Reading a minibinder interface on a bacterial four helix bundle

A tyrosine stands out on this target, a bacterial four helix bundle protein: both helices of the starting 63-residue minibinder touch it, as does the loop between them. All structures and binding effects here are a model's plausible estimates, and none has been measured.

Target sequence: MEKSKYILLKDLEVYQLARELSKIGWEIYQVFDWETKKIIGFQFIEATDSIGANISEGYKRFHYLDRIKFYYNARASLGEADDHWIELLLERNKTTKEKYLKFKEIAKKLSIKLSNFISAVYKAKEGNK

Starting binder: NLGRLTDDEAKDLMDDEVAEYRRENEEELSDENGDYDLDKTMAVVERLSREFQERLARARAAQ

The two are predicted to dock like this:
């Protein structure tokens, strides 16, 4: 069995970072007026919260490529939130520079850790011929 | 016989075929630092998975 069960999801570093990012994302989102939530906020918070959701789903999957698919979805959601939505929010004065920088700091850490995590899943399968 | 595999057995076989392709094509799928190029790898994994599912469907229809 390739899937490891010895680390609980709540103790998984990539999941912890995704949850931290969701907390920051909610702090940003919850103060939007209704117009901002409708036009941009829903997409921002959906992308941000999808990161942890996809990591969680992938972690529960048994098959190698099923797991990989969900982790790539998490990586894509992180990119959507970090490369696109948070930049528009700053540009449109819908968040503070302080919250923006905090979001970017955690997103950068998560991007690196998630990429390493995905690479480790590939290496584990490929080394087990 | 491919068409007689269970869904779990078919997933295991597909996983193994994709892993073997990556082993045989490590240089193509590596970045400039020798690490996995995750974008190139994703594209290949998606293609191989689709081709496998097409083979599986044909084999099952032939049963």
């Amino acid at each position: 069995m390739e899937k490891s069960k010895y680390i609980l999801l709540k103790d998984l570093e990539v999941y912890q970072l995704a949850r931290e990012l969701s907390k920051i994302g909610w702090e940003i989102y919850q103060v939007f007026d209704w117009e901002t939530k409708k036009i941009i906020g829903f997409q921002f918070i959906e992308a941000t919260d999808s990161i942890g959701a996809n990591i969680s789903e992938g972690y529960k999957r048994f098959h190698y490529l099923d797991r990989i698919k969900f982790y790539y979805n998490a990586r894509a959601s992180l990119g959507e939130a970090d490369d696109h939505w948070i930049e528009l929010l700053l540009e449109r004065n819908k968040t503070t520079k302080e919250k923006y920088l905090k979001f970017k700091e955690i997103a950068k850490k998560l991007s690196i850790k998630l990429s390493n995590f995905i690479s480790a899943v590939y290496k584990a399968k490929e080394g087990n011929k | 016989n491919l068409g007689r595999l269970t869904d779990d057995e078919a997933k295991d076989l597909m996983d193994d075929e994709v892993a073997e392709y990556r082993r045989e094509n490590e240089e193509e799928l590596s970045d400039e630092n020798g690490d996995y190029d995750l974008d190139k790898t994703m594209a290949v994994v998606e293609r191989l998975s689709r081709e496998f599912q097409e083979r599986l469907a044909r084999a099952r229809a032939a049963q």

Each candidate alters the working design, meaning the best binder so far, and is judged against it. Substitutions always belong to the binder.

Candidate 1. Binder Arg22, in the first helix, rests against target Tyr122 and forms a salt bridge with target Glu126. Does R22P weaken the interaction? Prediction: No, it tightens, and R22P enters the working design. Proline keeps the Tyr122 contact without the salt bridge. Neighbouring contacts shift, with binder Asp15 gaining a hydrogen bond to target His63 and binder Asp16 losing its salt bridge to target Lys125, so proline may help by reseating the helix.

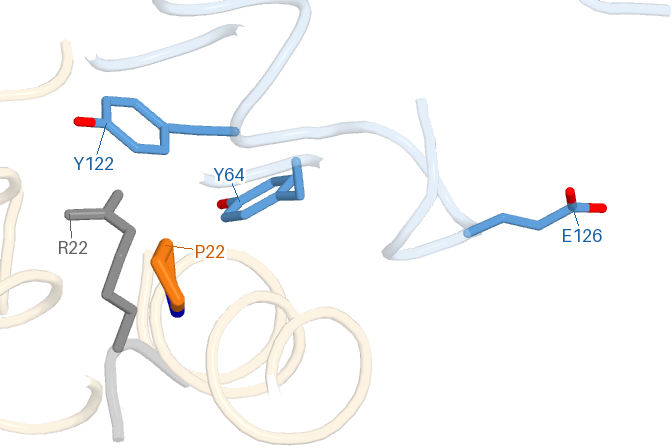
R22P beside target Tyr64, Tyr122 and Glu126, with the old side chain gray, the new one orange and target residues blue. Throughout, dashed lines are the polar contacts of just the one model drawn; some don't hold up in repeat predictions, and the text doesn't count them.

Candidate 2. Binder Asp15 hydrogen-bonds to target His63 and the backbone of target Tyr64 and Leu65. Would D15E be preferred for engaging the target? Prediction: No, the working design binds far better. The variant cannot be placed reliably; in this setting, an extra methylene may push the carboxylate past its partners.

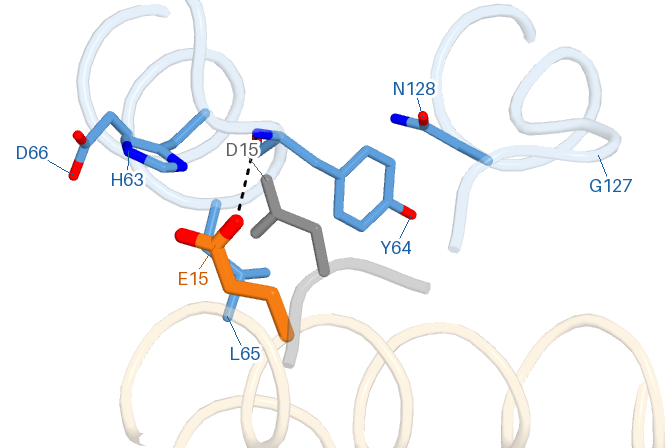
D15E near target His63, Tyr64 and Leu65.

Candidate 3. Binder Met42, in the second helix, lies against target Ile68 and Tyr72. Is M42A likely to harm binding? Prediction: Yes, severely. No dependable complex emerges, probably because alanine is too small to cover this hydrophobic patch.

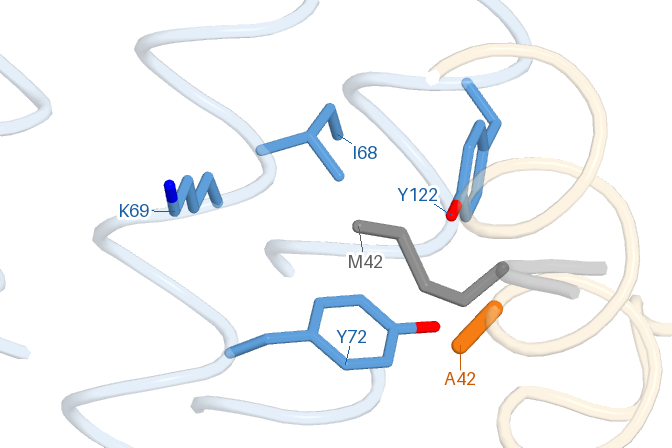
M42A near target Ile68 and Tyr72.

Candidate 4. Binder Arg23 touches target Lys125 and hydrogen-bonds to the target backbone at Ala124 and Lys125. Does R23D damage the interface? Prediction: Yes, binding likely suffers greatly. The docking becomes uncertain, plausibly because aspartate cannot donate hydrogen bonds to backbone carbonyls.

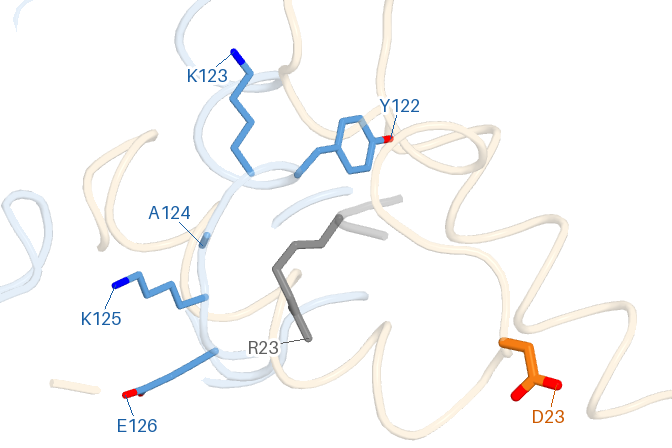
R23D overlaid on the earlier pose, near target Ala124, Lys125 and Glu126.

Candidate 5. Binder Leu38 nestles among target Tyr72, Arg75, Ser115, Ile118 and Tyr122, its backbone hydrogen-bonded to Tyr72. What does L38R mean for binding? Prediction: Greatly reduced binding. No clear arrangement remains, presumably because a positive charge is unwelcome in a largely nonpolar pocket bordered by Arg75.

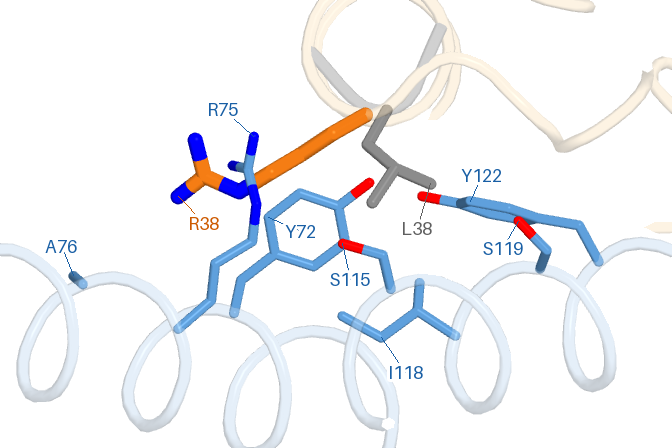
L38R overlaid on the earlier pose, among target Tyr72, Arg75, Ile118 and Tyr122.

Candidate 6. Return to binder Met42, against target Ile68 and Tyr72. Does M42L weaken the interaction? Prediction: No, it tightens, and M42L joins R22P in the working design. Leucine retains only the Tyr72 contact, so contacts alone do not explain the gain. Perhaps it supplies the bulk alanine lacks with less flexibility than methionine.

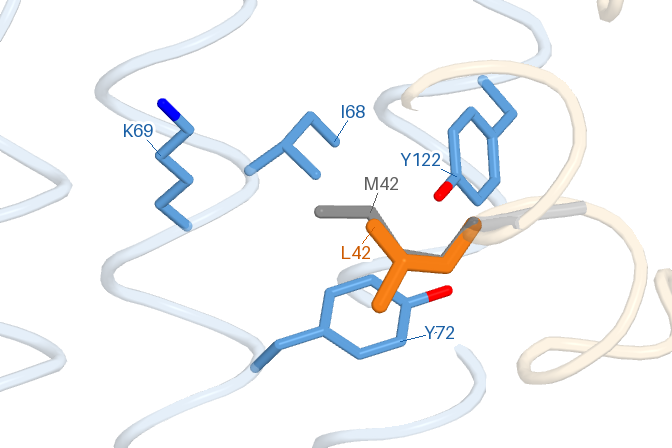
M42L near target Ile68 and Tyr72.

Candidate 7. Binder Lys11 touches target His63 and pairs with target Asp66. Binder Asp12 grazes His63, while binder Met14 and Ala19 meet target Leu65 and Tyr64, respectively. Would K11D/D12S/M14A/A19I be preferred? Prediction: No, the working design binds far better. The variant's position is unresolved. Repulsion between binder Asp11 and target Asp66 could contribute, but no substitution is isolated.

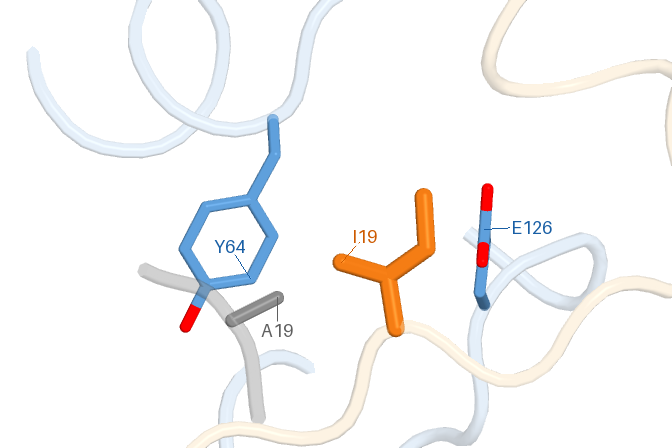
A19I overlaid on the earlier pose, near target Tyr64 and Glu126.

Candidate 8. Binder Arg23 now touches target Lys123 and Lys125 and hydrogen-bonds to the backbone of target Ala124. Is R23N likely to be harmful? Prediction: Yes, very harmful, leaving no trustworthy placement. Since neutral asparagine fares badly just as aspartate does, arginine's reach or positive charge probably matters.

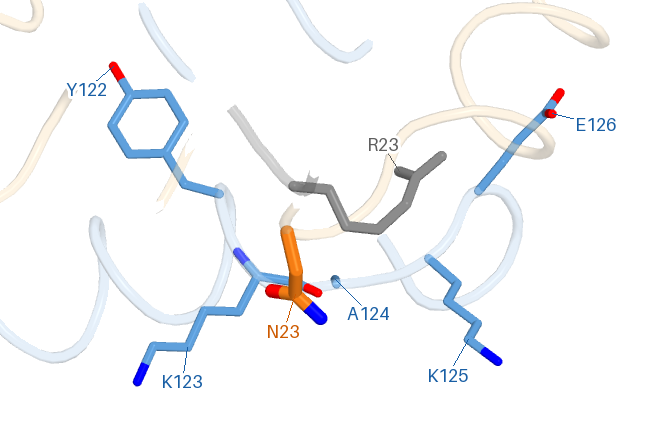
R23N overlaid on the earlier pose, near target Lys123, Ala124 and Lys125.

Candidate 9. Binder Lys11 engages target His63 and Asp66, binder Asp16 lacks a steady partner, and binder Ala19 meets target Tyr64. In the binder's loop, Tyr36 lies across target Ser119, Tyr122 and Lys123. Does K11Y/D16K/A19I/Y36E damage the interface? Prediction: Yes, binding likely suffers greatly. No convincing complex appears. Losing a salt bridge and aromatic packing may be responsible, though the effects cannot be separated.

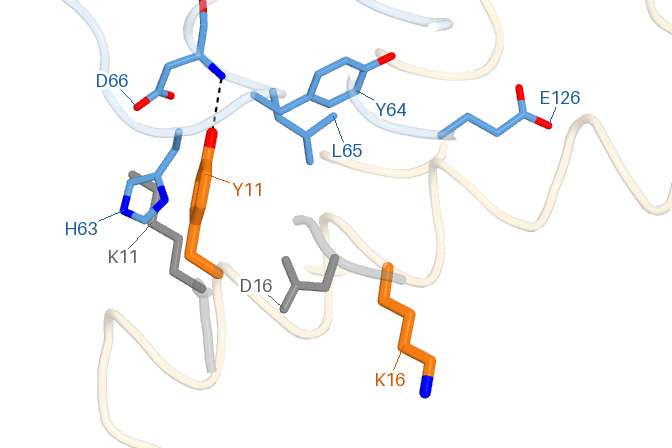
K11Y and D16K with target His63, Tyr64, Asp66 and Glu126.

Candidate 10. With Leu42 in place, binder Asp15 hydrogen-bonds to target His63 and the backbone of target Tyr64. What is the consequence of D15E now? Prediction: Sharply reduced binding. The docking is again uncertain, suggesting that M42L does nothing to accommodate the longer acid.

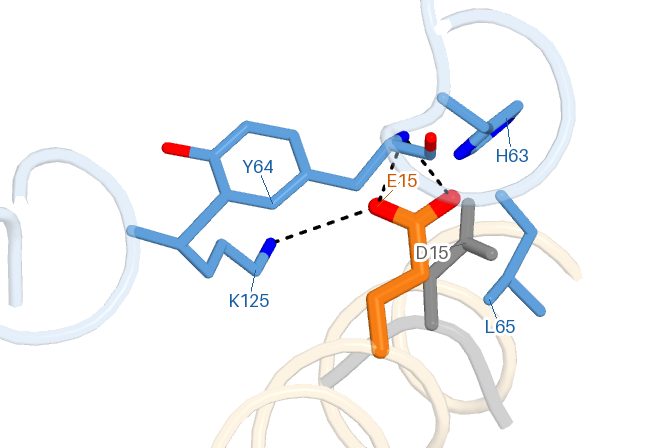
D15E with target His63, Tyr64, Leu65 and Lys125.

Candidate 11. Binder Thr41, in the second helix, leans on target Tyr122. Does T41V weaken the interaction? Prediction: Yes, greatly, and the binder has no reliable position. Valine is about threonine's size, and no hydrogen bond to the target is at stake, so the contacts leave this unexplained.

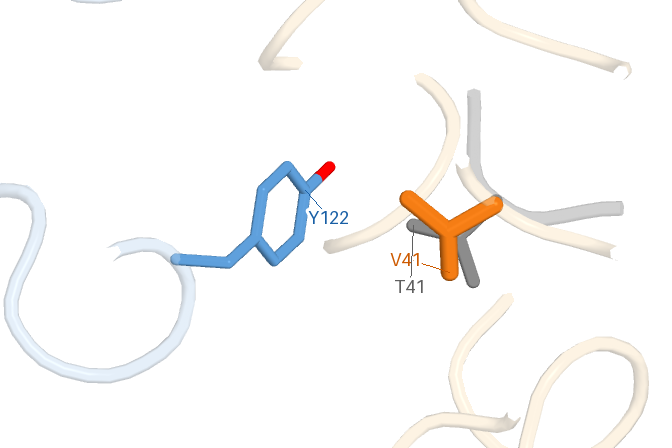
T41V beside target Tyr122.

Candidate 12. Binder Pro22 also touches target Tyr122. Would P22A be preferred? Prediction: No, the working design binds far better. The variant finds no clear fit; alanine may offer the ring too little surface, or lose a helix shape that proline encourages.

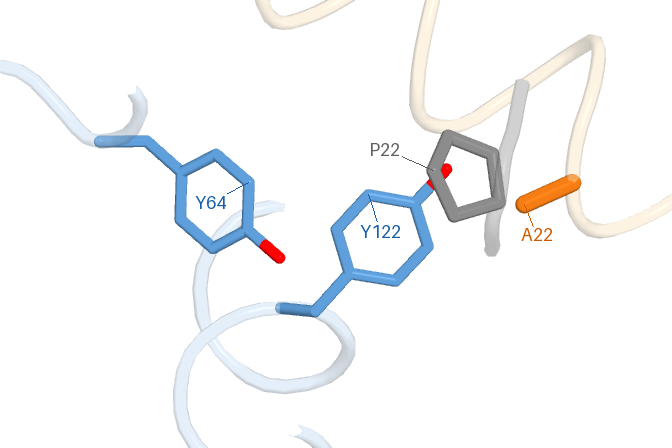
P22A near target Tyr64 and Tyr122.

Candidate 13. Binder Ala19 sits against target Tyr64. Is A19K likely to harm binding? Prediction: Yes, severely. The complex becomes poorly defined, perhaps because a long, charged side chain crowds a close approach between the proteins.

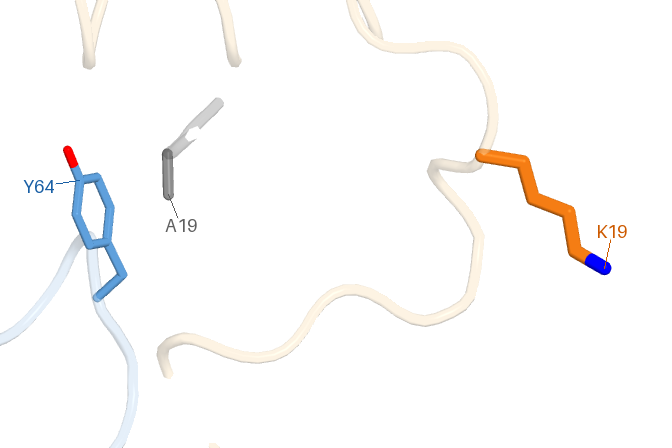
A19K overlaid on the earlier pose, beside target Tyr64.

Candidate 14. Binder Asp15 engages target His63 and Tyr64, and binder Val18 touches target Leu65. In the binder's loop, Glu32 has no lasting contact, while Tyr36 covers target Ser119, Tyr122 and Lys123. Does D15E/V18I/E32P/Y36L damage the interface? Prediction: Yes, binding likely suffers greatly, with no credible docking. D15E alone is already damaging in this background, so we learn little about the others.

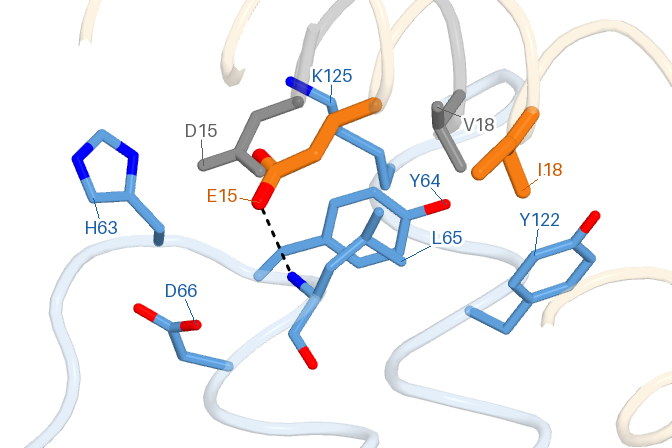
D15E and V18I with target His63, Tyr64, Leu65 and Tyr122.

Candidate 15. Binder Asp15 still engages target His63 and Tyr64, binder Pro22 and Thr41 touch target Tyr122, and binder Glu27 has no steady target partner. What does D15E/P22L/E27P/T41V do to binding? Prediction: Enhanced binding, and all four enter the working design. Binder Glu15 keeps the His63 hydrogen bond, bonds to Tyr64 through its own backbone, and adds packing and a hydrogen bond to the backbone of target Leu65. Binder Leu22 spans target Tyr122 and Glu126, binder Val41 stays on Tyr122, and binder Pro27 makes no steady contact. Binder Ala19 and Arg23 shift to target Lys125 and Glu126, respectively. Because D15E and T41V each hurt alone, their companions may reposition the first helix to suit them, but none can take individual credit.

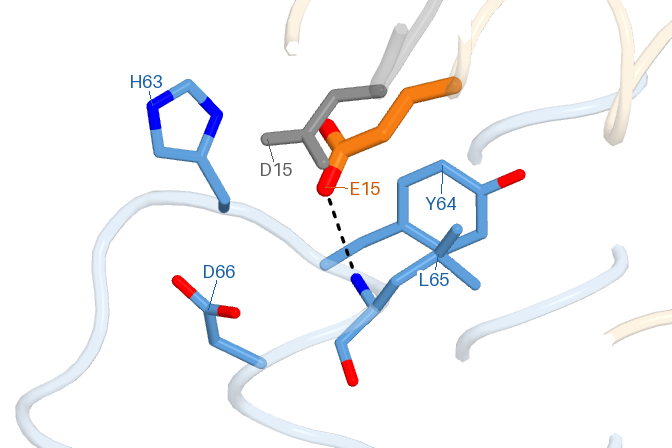
D15E with target His63, Tyr64, Leu65 and Asp66.

Candidate 16. Binder Asp12 brushes target His63, and binder Val18 meets target Leu65. Binder Arg23 touches target Glu126 and Lys129, bonding to the former's backbone, and binder Leu38 fills the pocket beside target Tyr72. Does D12E/V18A/R23D/L38W weaken the interaction? Prediction: Yes, greatly, and the binder cannot be placed with confidence. R23D hurt alone earlier and tryptophan may overfill the pocket, though neither is isolated here.

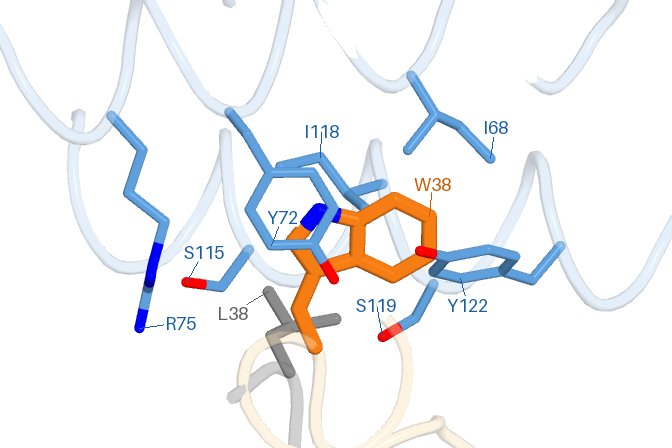
L38W overlaid on the earlier pose, among target Tyr72, Arg75, Ile118 and Tyr122.

The best design is candidate 15, which carries D15E/R22L/E27P/T41V/M42L relative to the start and is predicted to bind far better, with a confidently modelled interface.

Final binder: NLGRLTDDEAKDLMEDEVAEYLRENEPELSDENGDYDLDKVLAVVERLSREFQERLARARAAQ

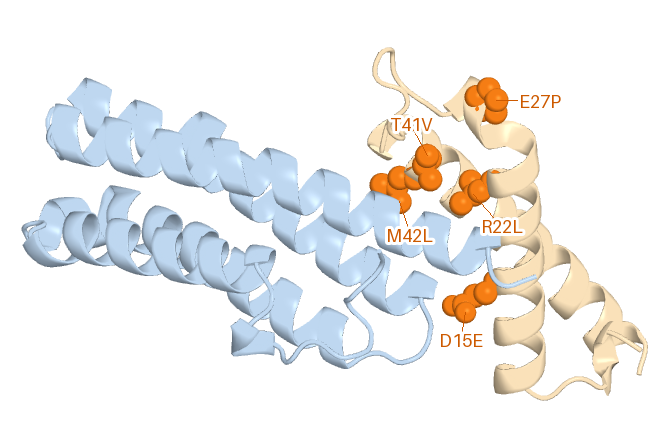
The final complex, with the target pale blue, the binder pale orange and side chains that differ from the start as orange spheres.

So what does this target want? The predictions favor a hydrophobic centre: binder Leu38 in the pocket lined by target Tyr72, Ile118 and Tyr122, and leucine at binder position 42, ahead of methionine and well ahead of alanine. In the best model, binder Leu22, Tyr36, Val41 and Val45 surround target Tyr122, while binder Val18 and Val45 cover target Leu65.

Around that centre, the predictions favor a small residue at binder position 19, an arginine at 23 reaching the target backbone, and an acid at 15 meeting target His63. Binder Lys11 and Asp39 make modelled salt bridges with target Asp66 and Arg75, though neither is tested alone.

The predictions discourage arginine at binder position 38, lysine at 19, short polar residues at 23, and alanine at 22 or 42. Binder Glu15 and Val41 are favored only in the combination that includes Leu22 and Pro27, so judge each side chain together with the design around it.